# Design review of a minibinder against a putative Synechococcus transcriptional regulator

The target was a putative transcriptional regulator from Synechococcus sp. PCC 7502.

Target sequence: MVTSHQSAKLIKELRYRLGMTQEQFAVQLGVTVSAVNRWENGKVQPSPLALRAMEYLANKDHAMADA

Starting binder sequence: MSEAEEIFRKLKRIYKAFVKQNSDPQLRFAVLQLLIIGDRVIRGEPISEVRRQIKAFYEQYKDKLPENIRKAIEELIAEL

Computed backbone of the complex, before any changes:
């Protein structure tokens, strides 16, 4: 099972690798900065929709765009 | 191709194979760690640390991964 704490570390690292501030990340995902902050502090697990949006951003930036 | 680029390419291949056969958003997001680990090696993280990270991922998720994905990760770890 993926916990909110495990997601928090991964989300923060993803944001850093994308070169984004919390505000920029929130804009890209269509959420509030407060939501991003809560995810990164392990306070709440992102929704399935948010997880898919983050997956899309990761793939667009690094792997799928090259293929 | 550098050793780092080869490791990243293998991690990408494993990730892509996994997402082709799995639609669970929670598990797909967890497996995304393989791309992040690949990015770390490209950015210069020592291979010994990257191997440790891949092993940690494997131990945490092996019971949730399809056999072909588990075996691919095991083979990569053995090569490092």
């Amino acid at each position: 099972m993926v916990t909110s704490h495990q997601s928090a570390k991964l989300i923060k690292e993803l944001r850093y690798r994308l070169g984004m501030t919390q505000e920029q990340f929130a804009v890209q995902l269509g959420v509030t900065v407060s939501a991003v902050n809560r995810w990164e502090n392990g306070k709440v697990q992102p929704s399935p929709l948010a997880l898919r949006a983050m997956e899309y951003l990761a793939n667009k930036d690094h792997a799928m765009a090259d293929a | 191709m550098s050793e780092a680029e080869e490791i990243f390419r293998k991690l990408k291949r494993i990730y892509k194979a996994f997402v082709k056969q799995n639609s669970d958003p929670q598990l797909r997001f967890a497996v995304l760690q393989l791309l992040i680990i690949g990015d770390r090696v490209i950015r210069g993280e020592p291979i010994s640390e990257v191997r440790r990270q891949i092993k940690a991922f494997y131990e945490q998720y092996k019971d949730k991964l399809p056999e072909n994905i588990r075996k691919a990760i095991e083979e990569l770890i053995a090569e490092l």

All structures and binding outcomes described here were computed, and none was measured.

Step 1. Leu35→Glu ranked lower than the starting design, which remained the current lead. Leu35, on the binder's second helix, had only grazed target Asn59. The model could not place the variant reliably, and so faint a contact explained little, though a carboxylate may have been costly to shield from water there.

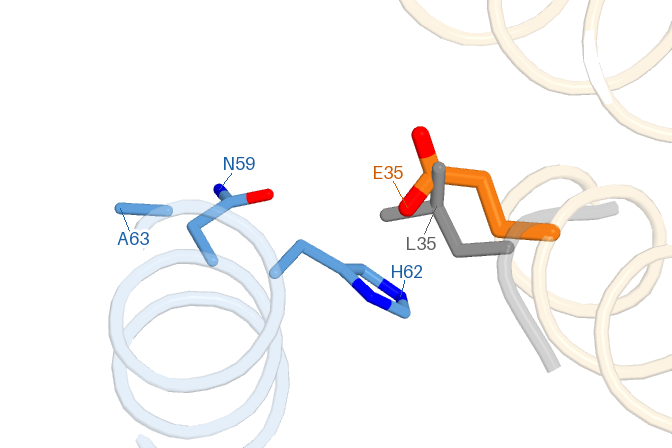
Leu35→Glu, with the old side chain in gray, the new one in orange, and target Asn59, His62 and Ala63 in blue. In every panel, a dashed line is a polar contact in that particular model; the description keeps to bonds found in a majority of the models.

Step 2. Phe29→Trp was predicted to bind far worse and was dropped. From the second helix, Phe29 had nestled among target Leu10, Ile11, Leu51 and Met54. No dependable complex emerged with tryptophan, whose larger double ring plausibly did not fit this hydrophobic pocket.

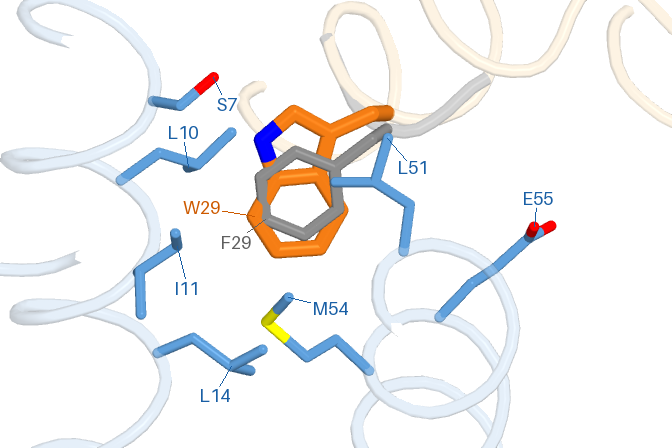
Phe29→Trp, overlaid on the earlier pose, among target Leu10, Ile11, Leu51 and Met54.

Step 3. Pro25→Glu + Gln26→Arg + Phe29→Ile ranked far lower and was discarded. Early in the second helix, Pro25 had rested against target Pro48 and Arg52, and Gln26 against target Leu51. The variant's position was uncertain. Losing the aromatic ring or adding charges beside nonpolar residues could each have hurt, but their effects were not separated.

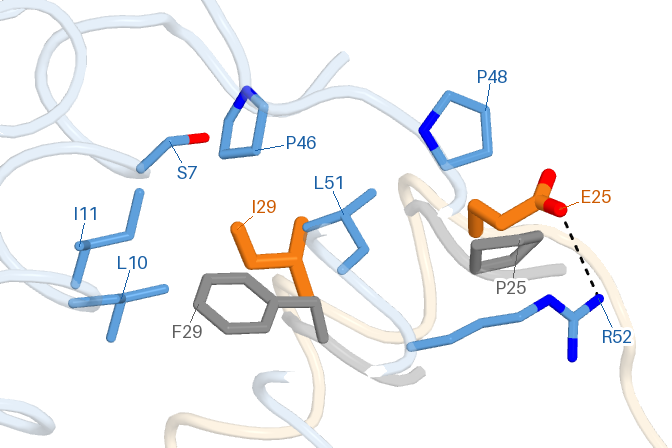
Phe29→Ile and Pro25→Glu beside target Leu10, Ile11, Pro48, Leu51 and Arg52.

Step 4. Phe29→Tyr made the design far less likely to bind, by the model, and was not kept. Adding just a hydroxyl left the binder without a convincing placement. The pocket around target Ile11 and Met54 probably offered that group neither room nor a hydrogen-bond partner. Together with the tryptophan result, this suggested a close fit to phenylalanine.

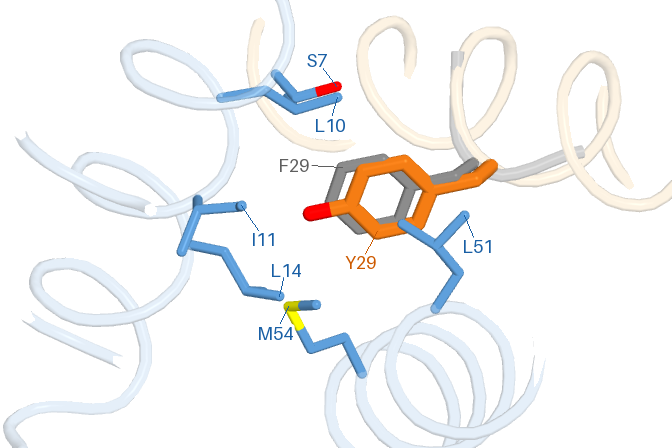
Phe29→Tyr, superimposed on the earlier pose, with target Leu10, Ile11, Leu51 and Met54.

Step 5. Ile36→Phe was predicted to boost binding, and the variant became the current lead. Ile36, further along the second helix, had touched target Leu10, Glu13 and Leu14. Phenylalanine lay against target Glu13, Leu14 and Arg17, with a backbone hydrogen bond to that arginine, while binder Phe29 gained contact with target Leu14. The broad ring seemingly covered the leucine and the carbon stems of the charged residues better.

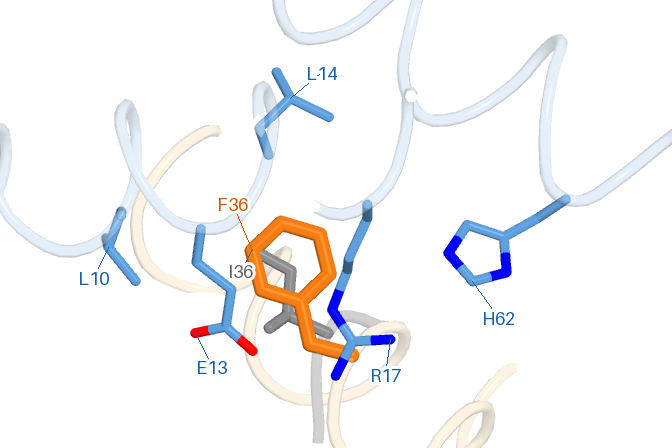
Ile36→Phe with target Leu10, Glu13, Leu14 and Arg17.

Step 6. Tyr15→Asn + Phe36→Thr + Gln60→His ranked far below the current lead and was set aside. Tyr15, on the first helix, had hydrogen-bonded to target Glu55 and Asn59, whereas Gln60, on the third, had merely brushed target Gln6. No trustworthy arrangement was found. Replacing two interface rings with small polar groups was a likely cause, though no single mutation could be blamed.

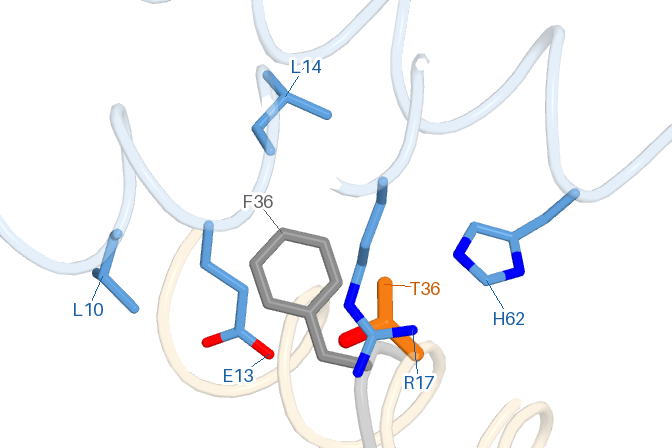
Phe36→Thr, laid onto the earlier pose, near target Glu13, Leu14 and Arg17.

Step 7. Gln33→Lys left predicted binding about the same, so the current lead stood. Lysine preserved this second-helix position's contact with target Leu10 and added a salt bridge to target Glu13. Competition from water often makes such ion pairs worth little, as may have happened here.

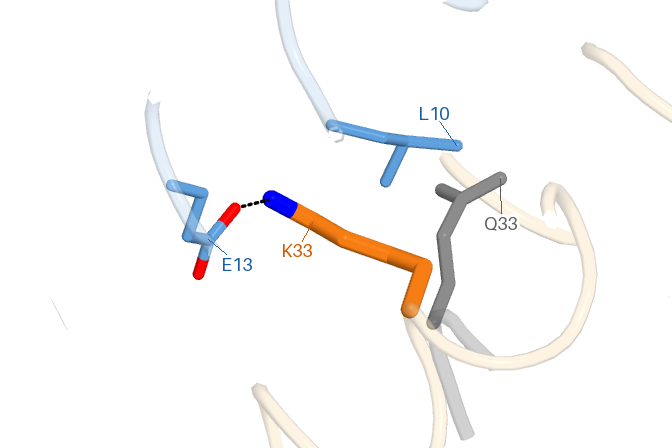
Gln33→Lys beside target Leu10 and Glu13.

Step 8. Asn22→Ser + Asp39→Val + Lys64→Gln ranked about level with the current lead and was not adopted. Binder loop position 22 had no lasting target contact either way. On the second helix, Val39 still touched target Arg17 but gave up aspartate's salt bridge to it and the contact with target His62. On the third, Gln64 only skimmed target Met1, where lysine had packed. Binder Arg28 also came near the like-charged target Arg52. These apparent losses did not explain the unchanged ranking.

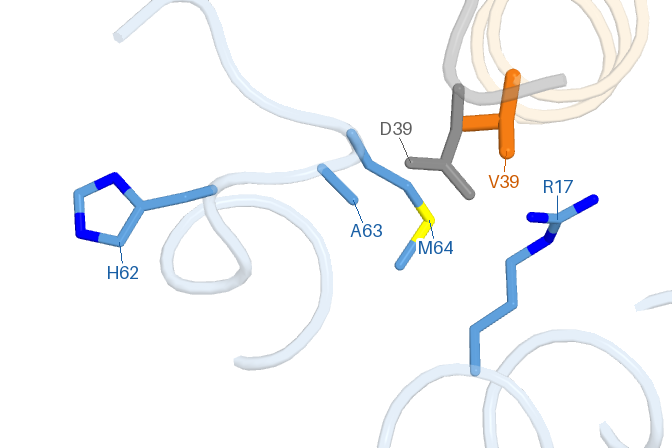
Asp39→Val with target Arg17, His62, Ala63 and Met64.

Step 9. Pro25→Lys + Phe29→Ile + Phe36→Arg was predicted to diminish binding sharply and was rejected. The mutations removed the proline lying on target Pro48 and Leu51 along with both central phenyl rings, and the model settled on no clear complex. Repulsion from target Arg52 and Arg17 may have compounded the lost packing.

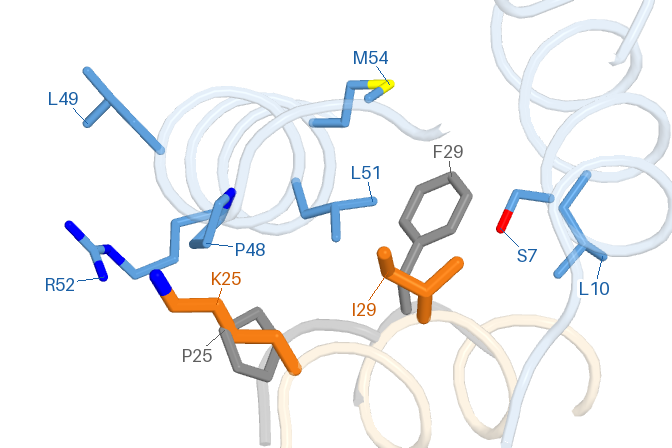
Phe29→Ile and Pro25→Lys, overlaid on the earlier pose, with target Leu10, Pro48, Leu51 and Arg52.

Step 10. With Arg40→Asp, the ranking hardly moved and the current lead was retained. Arg40, late in the second helix, had paired with target Glu13 while sitting near the positive target Arg17. Aspartate formed a salt bridge with Arg17, but binder Asp39 lost its own bridge and packing there. The gains and losses appeared to cancel.

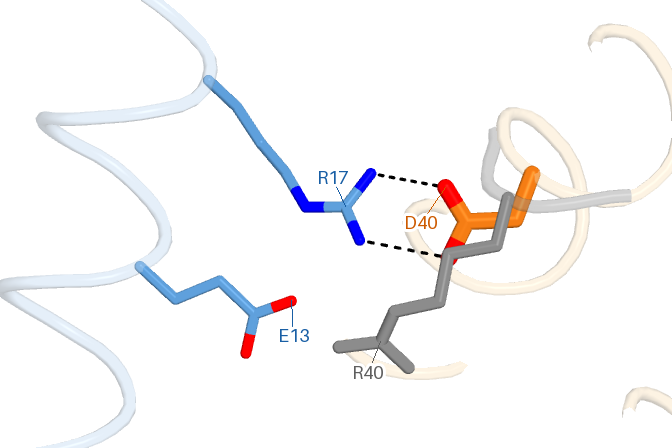
Arg40→Asp beside target Glu13 and Arg17.

Step 11. Asp39→Met + Gln60→Lys + Tyr61→Ile was predicted to bind much worse and went no further. It removed the aspartate paired with target Arg17, while binder Gln60 and Tyr61 had only light contact around target Val2 and Gln6. The variant could not be positioned with confidence. Since step 8 had tolerated losing that salt bridge, the contacts did not account for the drop.

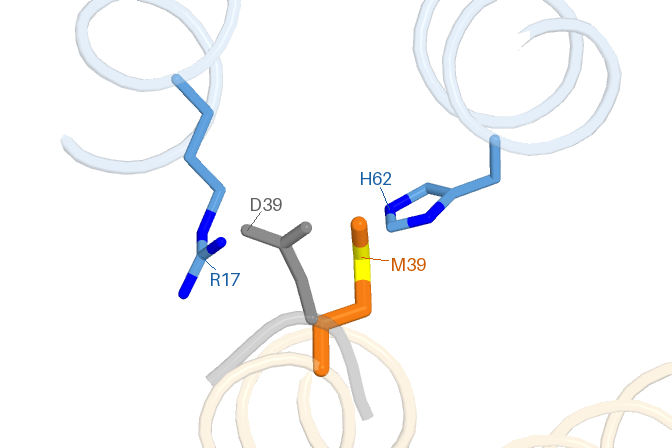
Asp39→Met, superimposed on the earlier pose, near target Arg17 and His62.

Step 12. Asp39→Val + Arg40→Asp + Lys64→Gln ranked higher, and all three mutations were carried forward. Asp40 took over the salt bridge to target Arg17, and Val39 lay against target Ala63 and Met64. Gln64 hydrogen-bonded to the backbone of target Met1, and binder Phe8, on the first helix, gained contact with target Met64. Each mutation had appeared without benefit in step 8 or 10. Together they may have divided the work better, with one acid serving the arginine and its neighbor meeting nonpolar surface.

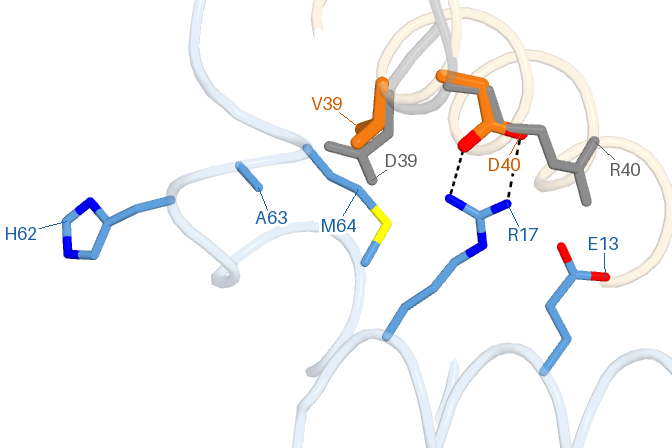
Asp39→Val and Arg40→Asp with target Glu13, Arg17, Ala63 and Met64.

Step 13. Lys12→Met + Phe36→Asn + Asp40→Gln was far less likely to bind, by the model, and was abandoned. Lys12, on the first helix, had hydrogen-bonded to the backbone of target Ala65. Its amine was removed together with the ring covering target Leu14 and Met64 and the charge facing target Arg17. Any of these losses could have contributed, and there was no reliable structure to inspect.

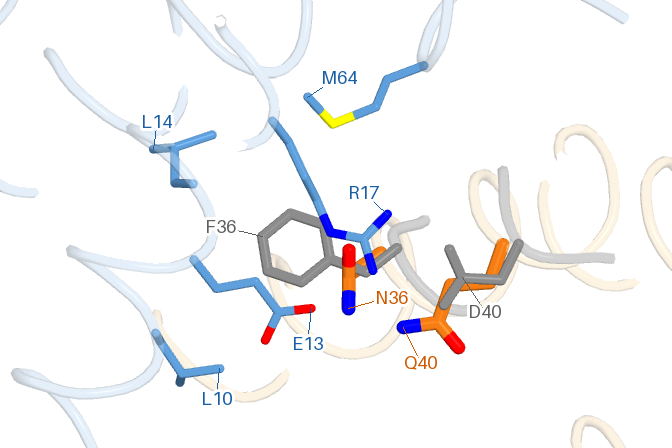
Phe36→Asn and Asp40→Gln, laid onto the earlier pose, with target Glu13, Leu14, Arg17 and Met64.

Step 14. Leu27→Met + Gln33→Lys + Glu45→Val was predicted to bind better and became the current lead. Lys33 again touched target Leu10 and paired with target Glu13, and binder Phe36 now reached Leu10 too. Met27, on the second helix, only grazed target Val2, and binder loop position 45 made no persistent contact. The lysine may have mattered more than in step 7 because binder Arg40 no longer served Glu13, but the accompanying mutations prevented crediting it alone.

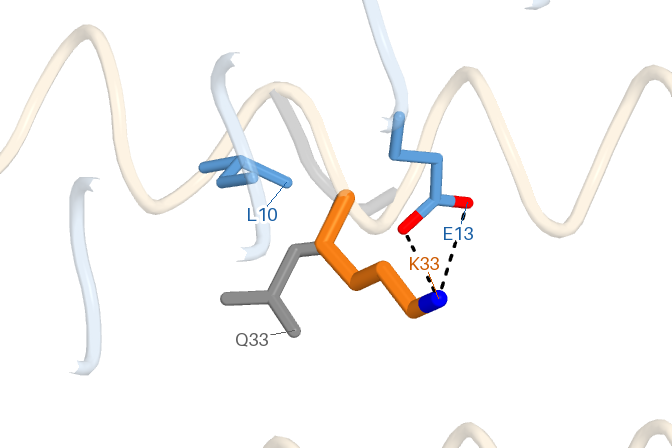
Gln33→Lys with target Leu10 and Glu13.

Step 15. Asp40→Pro ranked far lower, so aspartate stayed. Proline could not form the salt bridge to target Arg17, and it lacks the amide hydrogen that sustains a helix. Distortion of the main binding helix may explain why the model found no credible complex.

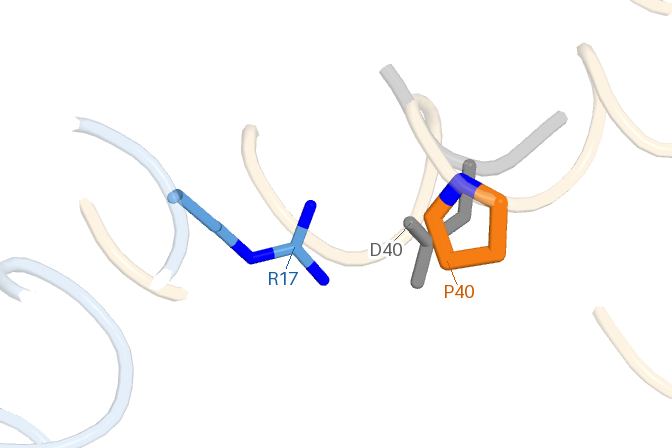
Asp40→Pro, overlaid on the earlier pose, beside target Arg17.

Step 16. Gln26→Arg + Phe36→Ile + Val39→Thr was predicted to diminish binding and was not retained. Arg26 traded contact with target Leu51 for a hydrogen bond to target Gln45. Ile36 lacked phenylalanine's reach to target Leu10 and Met64, and Thr39 brought a hydroxyl to the nonpolar target Ala63 and Met64. Elsewhere, binder Leu32 gained contact with target Glu55, and binder Phe8 lost target Ala67. The decline agreed with step 5 on the ring's value, although all three mutations may have contributed.

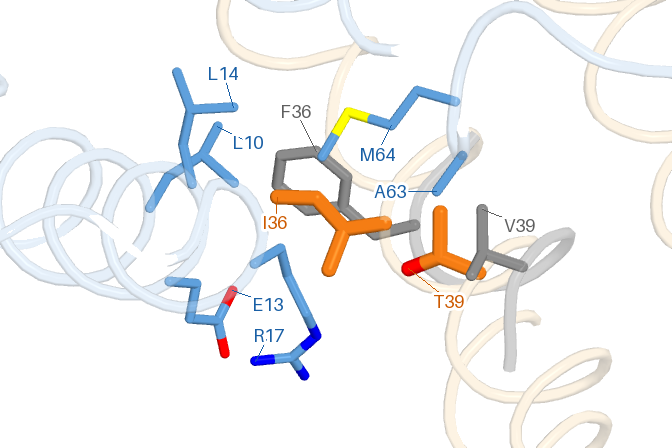
Phe36→Ile and Val39→Thr among target Leu10, Leu14, Arg17, Ala63 and Met64.

Step 17. Gln60→Asn made no appreciable difference to predicted binding, and glutamine was kept. The shorter amide hydrogen-bonded to target Gln6, previously only brushed, and binder Met27 settled against target Val2. These contacts were perhaps too peripheral to matter.

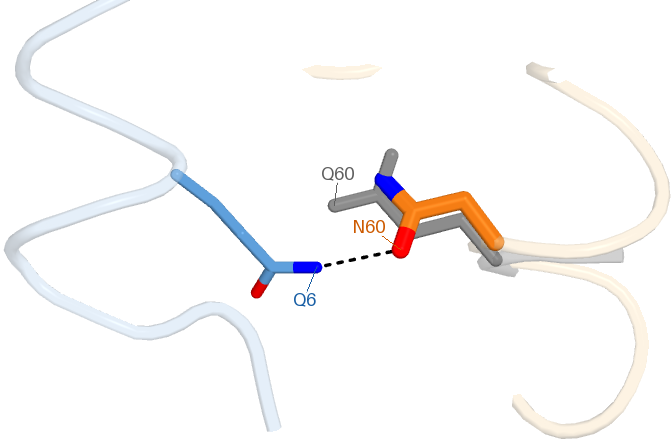
Gln60→Asn beside target Gln6.

The best design overall came from step 14 and ranked far higher than the start, with a confidently predicted interface. It carried Leu27→Met + Gln33→Lys + Ile36→Phe + Asp39→Val + Arg40→Asp + Glu45→Val + Lys64→Gln.

Final binder sequence: MSEAEEIFRKLKRIYKAFVKQNSDPQMRFAVLKLLFIGVDVIRGVPISEVRRQIKAFYEQYKDQLPENIRKAIEELIAEL

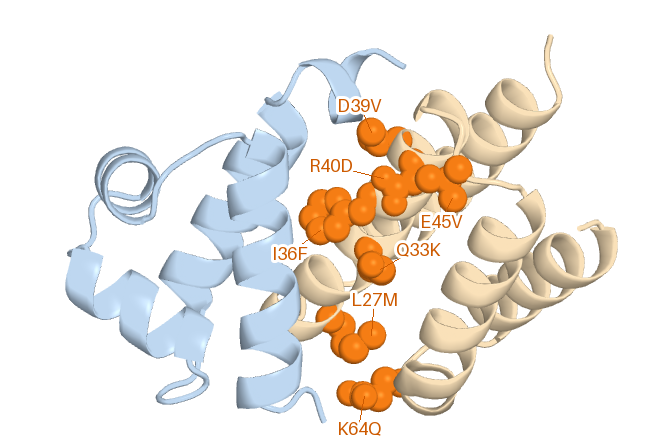
The final complex, with the target in pale blue, the binder in pale orange and side chains that differ from the start as orange spheres.

The predictions favored an interface built on two phenylalanines of the binder's second helix. Phe29 filled the pocket of target Leu10, Ile11, Leu14, Leu51 and Met54, while Phe36 covered the target helix from Leu10 to Arg17 and reached Met64. Around them, the model preferred a positive residue at 33 facing target Glu13, an acid at 40 facing target Arg17, and a small nonpolar residue at 39 against target Met64, although these improved the ranking only within combinations.

Supporting contacts, none tested alone, joined binder Pro25 and Gln26 to target Leu51, binder Leu32 to target Ala58, and binder Phe8 to target Ala67. Binder Arg28 paired with target Glu55, while binder Tyr15 and Gln64 hydrogen-bonded to target Asn59 and Met1, respectively. The predictions disfavored a larger or hydroxylated ring at binder position 29, glutamate at 35 and proline at 40, and every variant that gave up either central phenylalanine ranked lower.